# Nanobody substitutions against a YCII-related domain-containing protein

The target is a YCII-related domain-containing protein from Solirubrobacterales.

Target sequence: MPSFLFSFRAPRDYAPTADTRADWNGFFQGLSPHLEDIGNPIFSRQSVGETGGATVLGGYTLINAGSLEEARELAAGCPLVTRGGGVEIGEITPLSEMPGATRAGSQTTTA

Starting nanobody: QVQLQESGGGLVQAGGSLRLSCAASGNTSSINSYGWYRQAPGKEREFVAAINSAGYTVYADSVKGRFTISRDNAKNTVYLQMNSLKPEDTAVYYCASDGKGYWGQGTQVTVSS

The two are predicted to dock like this:
Amino acid sequence: MPSFLFSFRAPRDYAPTADTRADWNGFFQGLSPHLEDIGNPIFSRQSVGETGGATVLGGYTLINAGSLEEARELAAGCPLVTRGGGVEIGEITPLSEMPGATRAGSQTTTA
Amino acid sequence: QVQLQESGGGLVQAGGSLRLSCAASGNTSSINSYGWYRQAPGKEREFVAAINSAGYTVYADSVKGRFTISRDNAKNTVYLQMNSLKPEDTAVYYCASDGKGYWGQGTQVTVSS
């Protein structure tokens, strides 16, 4: 099952409250059947190159889903979406599918 | 490298409680999140609970309200408090970290009816 990165984009003035904590708990709980890594918040950040915009990197989560469409639907519940932020979603390319990479696990080199 | 070691498993009557521990050693400053997983005979390993560095938690629906994950960062240890245990909770329980990058050896939990 494919893996996806949820990169949480917070507004610059975002501050946690009791209400936002409850909303985040509900969001993570809704991801339970898909959860690969609950991820962590990010409070210290710097940029190199073009990364500008109205939002900042605020955290991440990894999930498994059948498609990018399904991942997008799961991300729609993120508390940041209604608070001036959002989720940038990326499908993670397995090492075994990268050019020149050795596939994970056992491989047969049959001619 | 990181090593994870589970403890606290055993045999318990249905309705009873157990507390699992997972002690991390090695390069533990690189660990940000922990998870508990379990595998019953003939079944796929399944998610039980996770906790991140900010203390947010997620539980599988089958254990929510009965199990509690917690962490003690000073001891590099994560816990799973299991209450109201059922025979279907019988499994080998595994601790994992950082998106399943590191795994413990597992500890057996057996719940008798």
């Amino acid at each position: 099952m494919p893996s996806f990165l949820f990169s949480f984009r917070a507004p610059r003035d975002y501050a946690p409250t009791a209400d936002t904590r409850a909303d985040w708990n509900g969001f993570f709980q809704g991801l339970s059947p898909h959860l690969e890594d609950i991820g962590n918040p990010i409070f210290s950040r710097q940029s190199v190159g073009e990364t500008g915009g109205a939002t900042v990197l605020g955290g991440y989560t990894l999930i498994n889903a059948g498609s990018l469409e399904e991942a997008r639907e799961l991300a729609a519940g993120c508390p940041l979406v209604t608070r001036g932020g959002g989720v940038e979603i990326g499908e993670i390319t397995p090492l075994s599918e990268m050019p020149g990479a050795t596939r994970a696990g056992s491989q047969t080199t049959t001619a | 490298q990181v090593q994870l070691q589970e403890s606290g498993g055993g045999l318990v009557q249905a309705g009873g409680s157990l507390r699992l521990s997972c002690a991390a050693s090695g390069n533990t400053s690189s660990i940000n999140s922990y998870g508990w997983y379990r595998q019953a005979p003939g079944k796929e390993r399944e998610f039980v609970a996770a906790i991140n560095s900010a203390g947010y938690t997620v539980y599988a629906d089958s254990v929510k309200g009965r199990f509690t994950i917690s962490r003690d960062n000073a001891k590099n240890t994560v816990y799973l408090q299991m209450n109201s245990l059922k025979p279907e909770d019988t499994a080998v329980y595994y601790c994992a970290s950082d998106g399943k990058g590191y795994w413990g050896q597992g500890t057996q939990v057996t719940v008798s009816s």

Structures and outcomes alike are computed: each result below is a modelled shift in binding, and none was measured. Residues are numbered sequentially along each chain.

## Step 1: tyrosine 56 to phenylalanine, aspartate 98 to glycine, glycine 99 to arginine

The starting design was the first reference. In its CDR2, Tyr56 lay against target residues Arg21, Trp24, Asn25 and Phe28. In CDR3, Asp98 touched target Asp37 only loosely, while Gly99 made a backbone hydrogen bond to it.

Together the substitutions were predicted to be neutral, and the reference was kept. Phe56 held all four of Tyr56's contacts, which suggests that the aromatic ring matters more here than the hydroxyl. Arg99 lost the hydrogen bond and only brushed Asp37 and Leu62, but Ala54 gained a backbone hydrogen bond to Arg21 and Lys100 gained one to the backbone of Glu36.

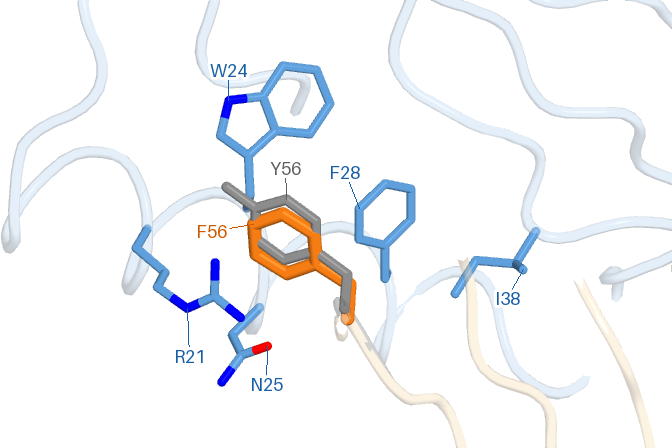
Tyrosine 56 to phenylalanine, with the old side chain in gray, the new one in orange, and target residues Arg21, Trp24, Asn25, Phe28 and Ile38 in blue. In every panel, a dashed line is a polar contact in that particular model; some don't hold up in repeat predictions, and the text doesn't count them.

## Step 2: asparagine 32 to aspartate, serine 33 to arginine, glycine 101 to threonine

In CDR1 of the reference, Asn32 packed against target Asn40 and Ser33 hydrogen-bonded to target Asp37. Gly101, in CDR3, had no steady contact with the target.

This combination was predicted to be beneficial and became the new reference. Arg33 formed a salt bridge with Asp37, hydrogen-bonded to Tyr60, and packed along Asp37, Ile38 and Gly39. Asp32 added hydrogen bonds to Asn40 through both its backbone and its side chain. Thr101 still touched nothing steadily. The likeliest reason is charge: arginine places a positive group against an acidic target residue, where serine offered only a hydroxyl.

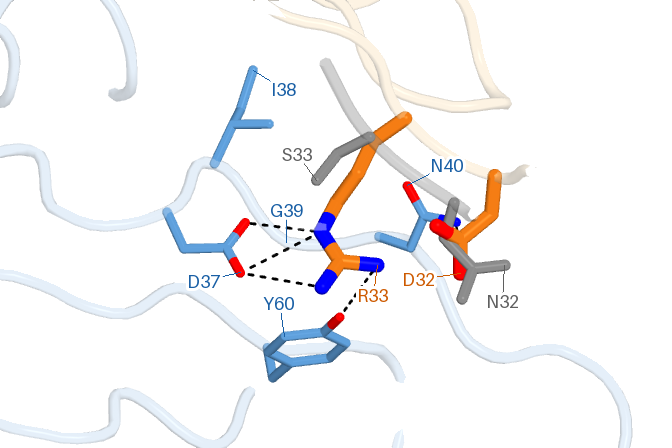
Serine 33 to arginine and asparagine 32 to aspartate, with target residues Asp37, Ile38, Gly39, Asn40 and Tyr60.

## Step 3: alanine 50 to leucine, serine 53 to threonine

Both positions are in CDR2. Ala50 packed against target Ile38, and Ser53 hydrogen-bonded to target Asn40 through its backbone and its side chain.

The pair was predicted to be strongly deleterious, so the reference stood. The model gave no reliable placement for the variant, and its contacts cannot be read. One possible reason is size: leucine is much bulkier than alanine, and the space facing Ile38 may not admit it.

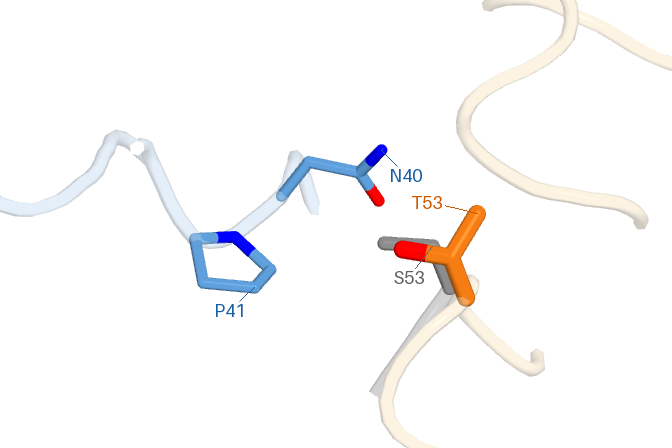
Serine 53 to threonine, laid onto the earlier design's pose, with target residues Asn40 and Pro41.

## Step 4: arginine 33 to histidine, glycine 99 to lysine

Arg33 supplied the salt bridge to target Asp37 and the hydrogen bond to target Tyr60. Gly99 now made only slight contact with Asp37.

A large loss followed: the pair was predicted to be strongly deleterious and was not carried forward. No dependable pose was available to show the new contacts. Histidine is shorter than arginine and mostly uncharged at neutral pH, so it probably could not replace the salt bridge. Lys99 brought a positive charge to the neighborhood, but evidently not enough to compensate.

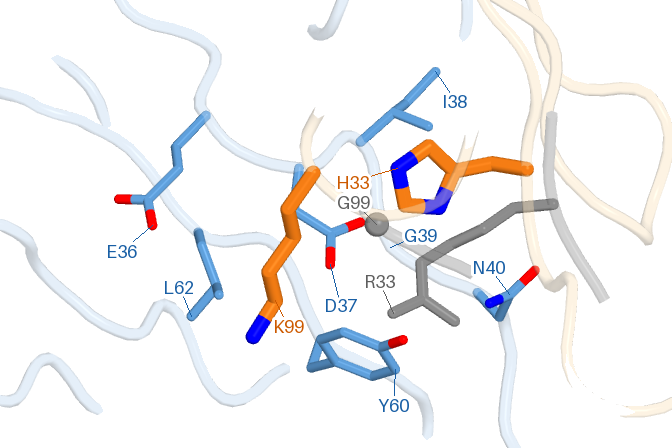
Arginine 33 to histidine and glycine 99 to lysine, with target residues Glu36, Asp37, Ile38, Gly39, Asn40, Tyr60 and Leu62.

## Step 5: aspartate 32 to asparagine, arginine 33 to asparagine, tyrosine 56 to leucine

Here Asp32 held target Asn40 by hydrogen bonds and packing, Arg33 paired with target Asp37 and reached Tyr60, and Tyr56 covered target Arg21, Trp24 and Phe28.

The triple substitution was predicted to be deleterious, and the reference did not change. Asn33 kept a hydrogen bond to Asp37 and added one to the backbone of Gly39, but the salt bridge and the Tyr60 contact were gone. Asn32 only packed against Asn40. Leu56 lay on Trp24, Phe28 and Ile38, no longer on Arg21. Loss of the positive charge opposite Asp37 is a plausible main cause, though the three changes cannot be separated.

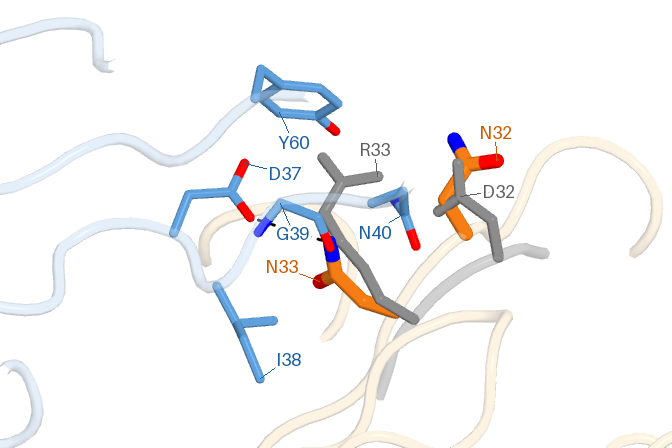
Arginine 33 to asparagine and aspartate 32 to asparagine, with target residues Asp37, Ile38, Gly39, Asn40 and Tyr60.

## Step 6: arginine 33 to asparagine, tyrosine 56 to tryptophan

Arg33 again started with its salt bridge to target Asp37, and Tyr56 with its packing on target Arg21, Trp24 and Phe28.

This pair was predicted to be strongly deleterious, and the reference was retained. The predicted complex was too uncertain to yield contacts. Asparagine's lack of charge could again have contributed. Tryptophan is aromatic like tyrosine but larger, and whether its size did harm cannot be told from this pair.

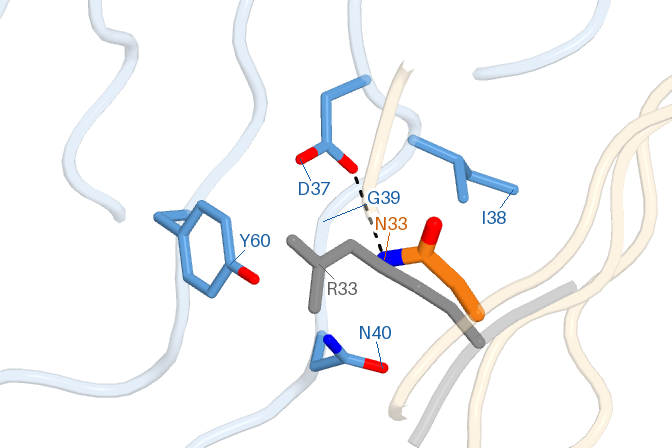
Arginine 33 to asparagine, with target residues Asp37, Ile38, Gly39, Asn40 and Tyr60.

## Step 7: aspartate 32 to histidine, serine 53 to arginine, tyrosine 59 to glutamine

Asp32 and Ser53 both hydrogen-bonded to target Asn40. Tyr59, at the end of CDR2, made backbone hydrogen bonds to target Gln29 and Ser32.

The prediction was strongly deleterious, and none of the three was adopted. The model could not place this variant with any certainty, so the fate of these hydrogen bonds is unknown. Arginine is far larger than serine and may not have fitted beside Asn40, but the other two changes could equally be to blame.

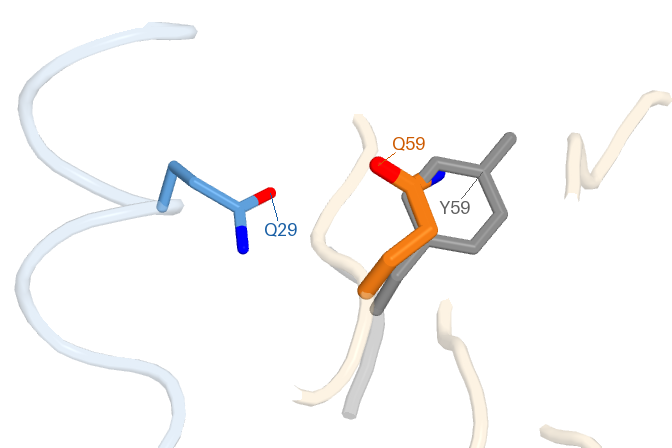
Tyrosine 59 to glutamine, with target residue Gln29.

## Step 8: aspartate 32 to glycine, arginine 33 to alanine, serine 53 to alanine

These substitutions cut back three side chains that met the target loop: Asp32 and Ser53 at Asn40, and Arg33 at Asp37 and Tyr60.

The result was predicted to be deleterious, leaving the reference as it was. Gly32 and Ala33 made only loose contact with the loop. Ala53 kept its backbone hydrogen bond to Asn40 but lost the one from the side chain. The likely reason is the removal of polar and charged groups from a polar stretch of the target; the share owed to each is unresolved.

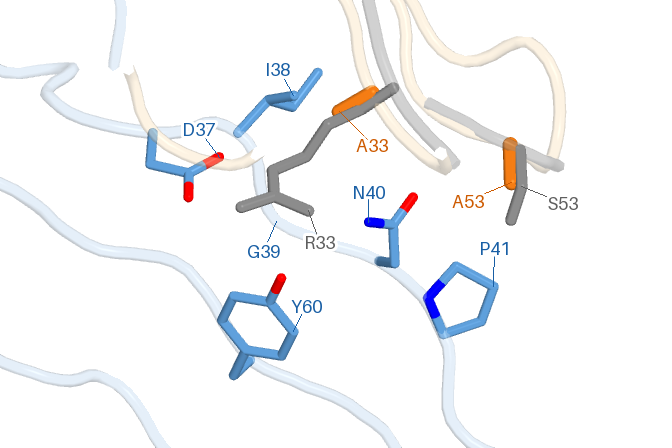
Arginine 33 to alanine and serine 53 to alanine, with target residues Asp37, Ile38, Gly39, Asn40, Pro41 and Tyr60.

## Step 9: aspartate 32 to asparagine, aspartate 98 to asparagine

Asp32 was hydrogen-bonded to target Asn40 and packed against it. Asp98, in CDR3, had no steady target contact.

The pair was predicted to be beneficial and replaced the reference. The contacts do not explain this: Asn32 kept the packing but lost the hydrogen bonds, and Asn98 gained nothing steady. Both changes removed a negative charge, which may have eased repulsion from the target's acidic Glu36 and Asp37, but that is only a tentative reading.

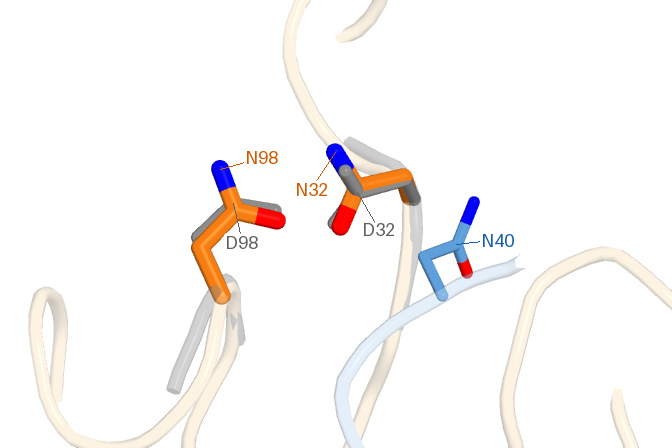
Aspartate 32 to asparagine and aspartate 98 to asparagine, with target residue Asn40.

## Step 10: asparagine 32 to aspartate, threonine 57 to histidine, tyrosine 59 to histidine

Asn32 packed against target Asn40. In CDR2, Thr57 skimmed target Asn25, Phe28, Gln29 and Ile38, while Tyr59 made backbone hydrogen bonds to Gln29 and Ser32.

Another beneficial change was predicted, and this design became the reference. His57 packed against Asn25 and made a backbone hydrogen bond to it. His59 preserved both backbone hydrogen bonds, and Asp32 still packed on Asn40, without the hydrogen bonds seen in Step 2. The larger, polar histidine at 57 probably suits Asn25 better than threonine did, although its effect was not isolated.

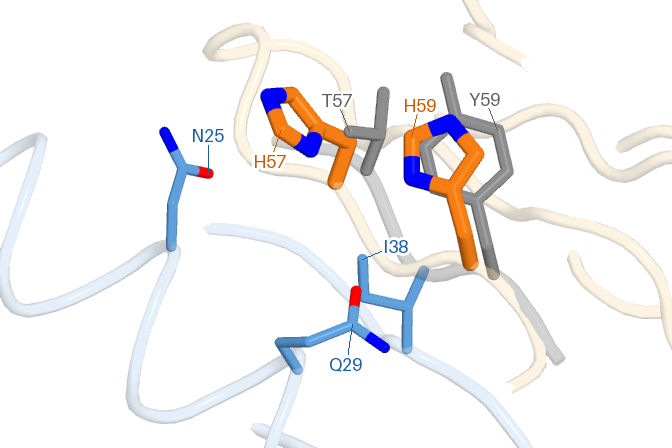
Threonine 57 to histidine and tyrosine 59 to histidine, with target residues Asn25, Gln29 and Ile38.

## Step 11: arginine 33 to proline, isoleucine 51 to methionine, tyrosine 56 to valine

Arg33 still bridged to target Asp37, Ile51 made slight contact with target Ile38, and Tyr56 lay on target Arg21, Trp24 and Phe28.

The outcome was predicted to be strongly deleterious, and the reference held. Pro33 and Met51 had no steady contacts, and Val56 kept Trp24 and Phe28 but not Arg21. New contacts from Tyr34 to Ile38 and from the Gly99 backbone to Asp37 did not make up the difference. Proline's lack of charge opposite Asp37 is a likely contributor.

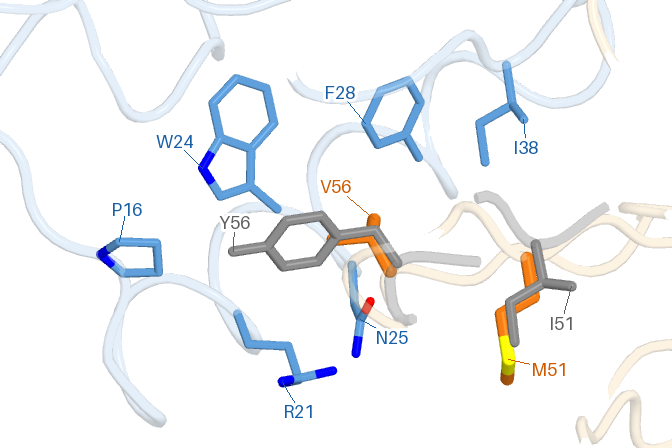
Tyrosine 56 to valine and isoleucine 51 to methionine, with target residues Pro16, Arg21, Trp24, Asn25, Phe28 and Ile38.

## Step 12: alanine 50 to valine, histidine 57 to serine, glycine 99 to glutamine

Ala50 packed on target Ile38, His57 engaged target Asn25, and Gly99 lightly touched target Asp37. Arg33 was left in place.

Even so, the set was predicted to be strongly deleterious and was dropped. Gln99 packed on Asp37 and hydrogen-bonded to it, and Val50 still met Ile38. Ser57, however, made only loose contacts, Phe47 lost Leu35, and Asn52 lost its packing on Asn40 and Pro41. Serine is probably too small to fill histidine's place at Asn25, but the bulkier Val50 may also have contributed.

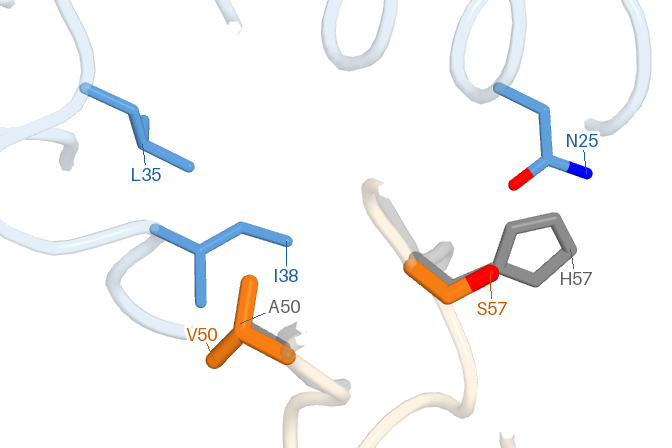
Histidine 57 to serine and alanine 50 to valine, with target residues Asn25, Leu35 and Ile38.

## Step 13: arginine 33 to asparagine, isoleucine 51 to phenylalanine, histidine 57 to alanine

This set altered the salt bridge to target Asp37, the slight contact of Ile51 with target Ile38, and the hold of His57 on target Asn25.

It was predicted to be strongly deleterious, and the reference remained. Asn33 hydrogen-bonded to Asp37 and to the backbone of Gly39, as in Step 5. Phe51 touched Ile38 no more firmly than isoleucine had, and Ala57 had no steady contact. Losing both the charge at 33 and the polar bulk at 57 is a reasonable explanation, with their shares unknown.

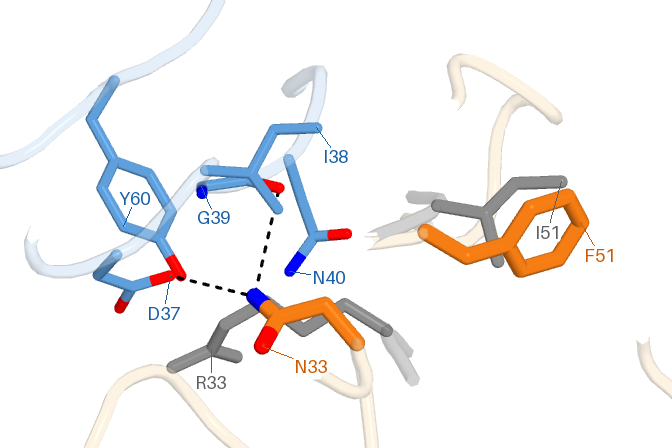
Arginine 33 to asparagine and isoleucine 51 to phenylalanine, with target residues Asp37, Ile38, Gly39, Asn40 and Tyr60.

## Step 14: aspartate 32 to asparagine, arginine 33 to serine, histidine 59 to tyrosine

All three substitutions restored residues of the starting design. Asp32 packed on target Asn40, Arg33 paired with target Asp37, and His59 made backbone hydrogen bonds to target Gln29 and Ser32.

The reversal was predicted to be strongly deleterious and was not kept. Asn32 did well by its contacts, with a backbone hydrogen bond to Asn40 and a hydrogen bond to Tyr60, and Tyr59 kept both backbone hydrogen bonds. Ser33 merely grazed the loop. That points to the missing arginine charge as the likelier cause.

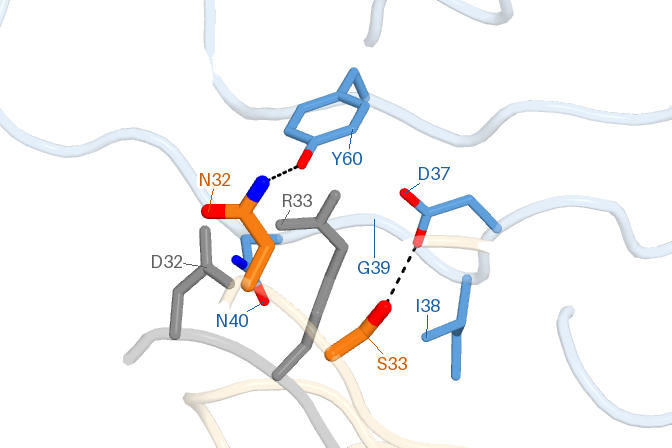
Arginine 33 to serine and aspartate 32 to asparagine, with target residues Asp37, Ile38, Gly39, Asn40 and Tyr60.

## Step 15: arginine 33 to methionine, tyrosine 56 to leucine, glycine 99 to glutamine

Arg33 held target Asp37 and Tyr60, Tyr56 covered target Arg21, Trp24 and Phe28, and Gly99 lay close to Asp37.

The forecast was strongly deleterious, and the reference stayed in force. No trustworthy pose emerged, so the new contacts are unknown. Methionine has length but no charge, and so could not form a salt bridge with Asp37.

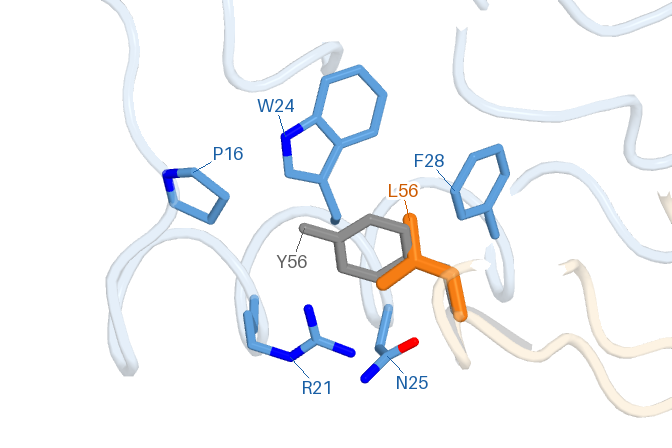
Tyrosine 56 to leucine, laid onto the earlier design's pose, with target residues Pro16, Arg21, Trp24, Asn25 and Phe28.

## Step 16: arginine 33 to asparagine, glycine 99 to arginine

This pair removed the arginine that bridged to target Asp37 from CDR1 and placed another in CDR3, where Gly99 had barely met the same residue.

The exchange was predicted to be strongly deleterious, and the reference was unchanged. Arg99 packed on Glu36, Asp37 and Leu62, and Asn33 hydrogen-bonded to Asp37 and to the backbone of Gly39. Meanwhile Asp32 lost Asn40, Ala50 lost Ile38, and Phe47 shifted from Leu35 to Ser32. A positive charge at 99 apparently did not substitute for one at 33.

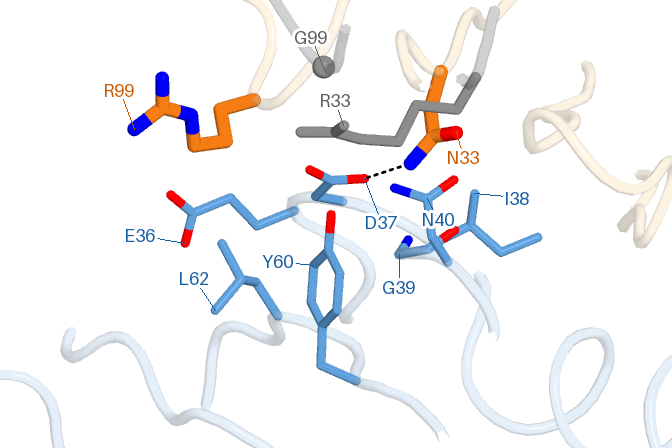
Arginine 33 to asparagine and glycine 99 to arginine, with target residues Glu36, Asp37, Ile38, Gly39, Asn40, Tyr60 and Leu62.

## Step 17: arginine 33 to methionine, alanine 54 to proline, tyrosine 56 to arginine

Besides Arg33 at target Asp37 and Tyr56 on the target helix, this set changed Ala54, which packed on target Pro41 and made a backbone hydrogen bond to target Arg21.

It was predicted to be strongly deleterious and went no further. The modelled pose was not reliable enough to interpret. Arg56 would have put a positive charge near the target's own Arg21, a likely source of repulsion, but the other two changes cloud the picture.

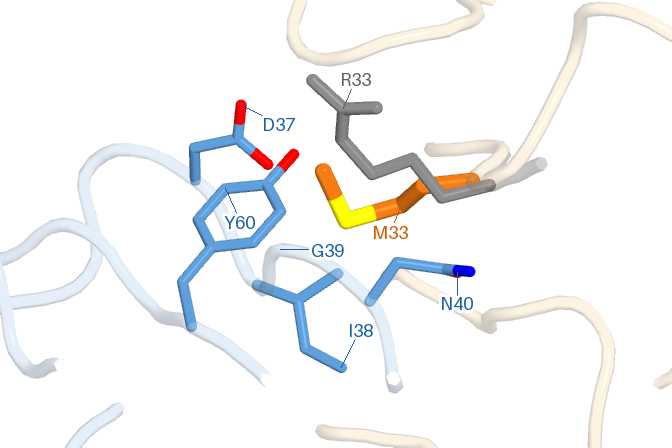
Arginine 33 to methionine, laid onto the earlier design's pose, with target residues Asp37, Ile38, Gly39, Asn40 and Tyr60.

## Step 18: alanine 50 to glycine, asparagine 52 to leucine, lysine 100 to histidine

Ala50 packed on target Ile38, Asn52 on target Asn40 and Pro41, and Lys100 made slight contact with target Glu36.

These substitutions were predicted to be strongly deleterious, so the reference was again retained. With no secure pose, the cause cannot be traced. Leucine at 52 would have set a greasy side chain beside polar Asn40, which may be part of it.

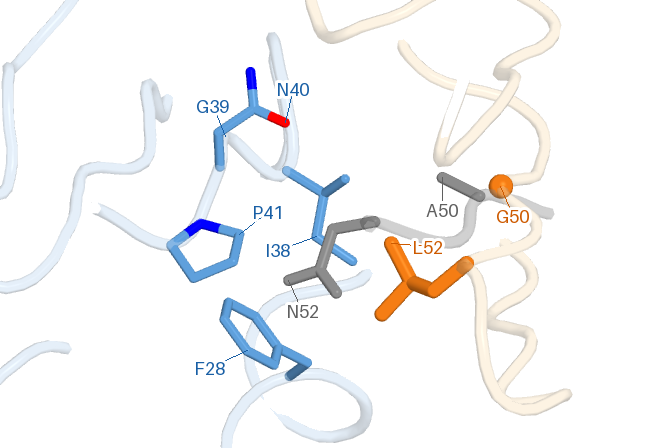
Asparagine 52 to leucine and alanine 50 to glycine, with target residues Phe28, Ile38, Gly39, Asn40 and Pro41.

## The best design and what this target wants

The best design was the one from Step 10. It differs from the start by Asp32, Arg33, His57, His59, Asn98 and Thr101, and its predicted advantage over the start is large.

Final nanobody: QVQLQESGGGLVQAGGSLRLSCAASGNTSSIDRYGWYRQAPGKEREFVAAINSAGYHVHADSVKGRFTISRDNAKNTVYLQMNSLKPEDTAVYYCASNGKTYWGQGTQVTVSS

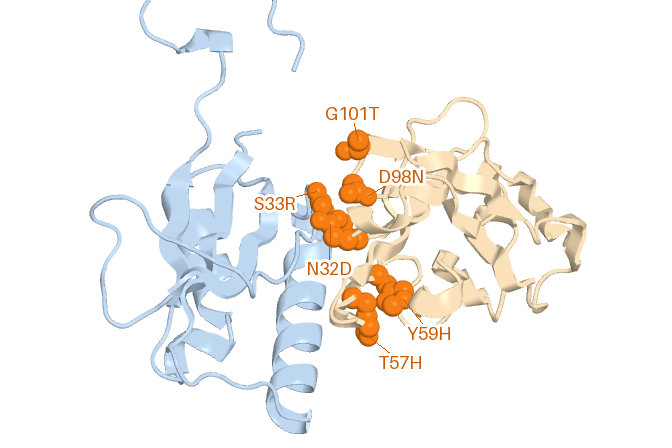
The whole final complex, with the target in pale blue, the binder in pale orange, and the side chains that differ from the start as orange spheres.

The predictions favor a binder that meets the target's Leu35 to Pro41 loop with CDR1 and early CDR2, and its helical residues from Arg21 to Ser32 with the rest of CDR2.

Position 33 carries the clearest preference. Arginine, long and positively charged, pairs with Asp37 and reaches Tyr60. Every set that replaced it, whether with histidine, asparagine, alanine, proline, serine or methionine, was predicted to be worse, though always alongside other changes. Arginine at 99 did not make up for its loss. At 32, aspartate and asparagine each appeared in improved designs, so a small polar residue seems sufficient; glycine and histidine appeared only in losing sets.

In CDR2, position 56 appears to want an aromatic ring over Arg21, Trp24 and Phe28. Phenylalanine was tolerated, while leucine, tryptophan, valine and arginine were tried only when Arg33 was also lost, so their own effects remain open. Histidine at 57 is favored over serine or alanine for meeting Asn25. Position 59 works mainly through its backbone, and both tyrosine and histidine kept those hydrogen bonds.

Small residues are the safer choice at 50 and 53: alanine facing Ile38, and serine hydrogen-bonded to Asn40. Leucine, valine and glycine at 50, and threonine, arginine and alanine at 53, all fell in losing combinations. Asn52 and Ala54 are also best left alone on this evidence, though each was changed only once. Phe47, Val58 and Lys64 contributed packing throughout the best design and were never varied.

CDR3 adds little steady contact. Asparagine at 98 came with an improvement that the contacts do not explain, and added contacts at 99 never brought a predicted gain. Above all, the predictions advise against giving up the positive charge opposite Asp37, and they suggest caution with extra bulk at the tight CDR2 positions facing Ile38 and Asn40.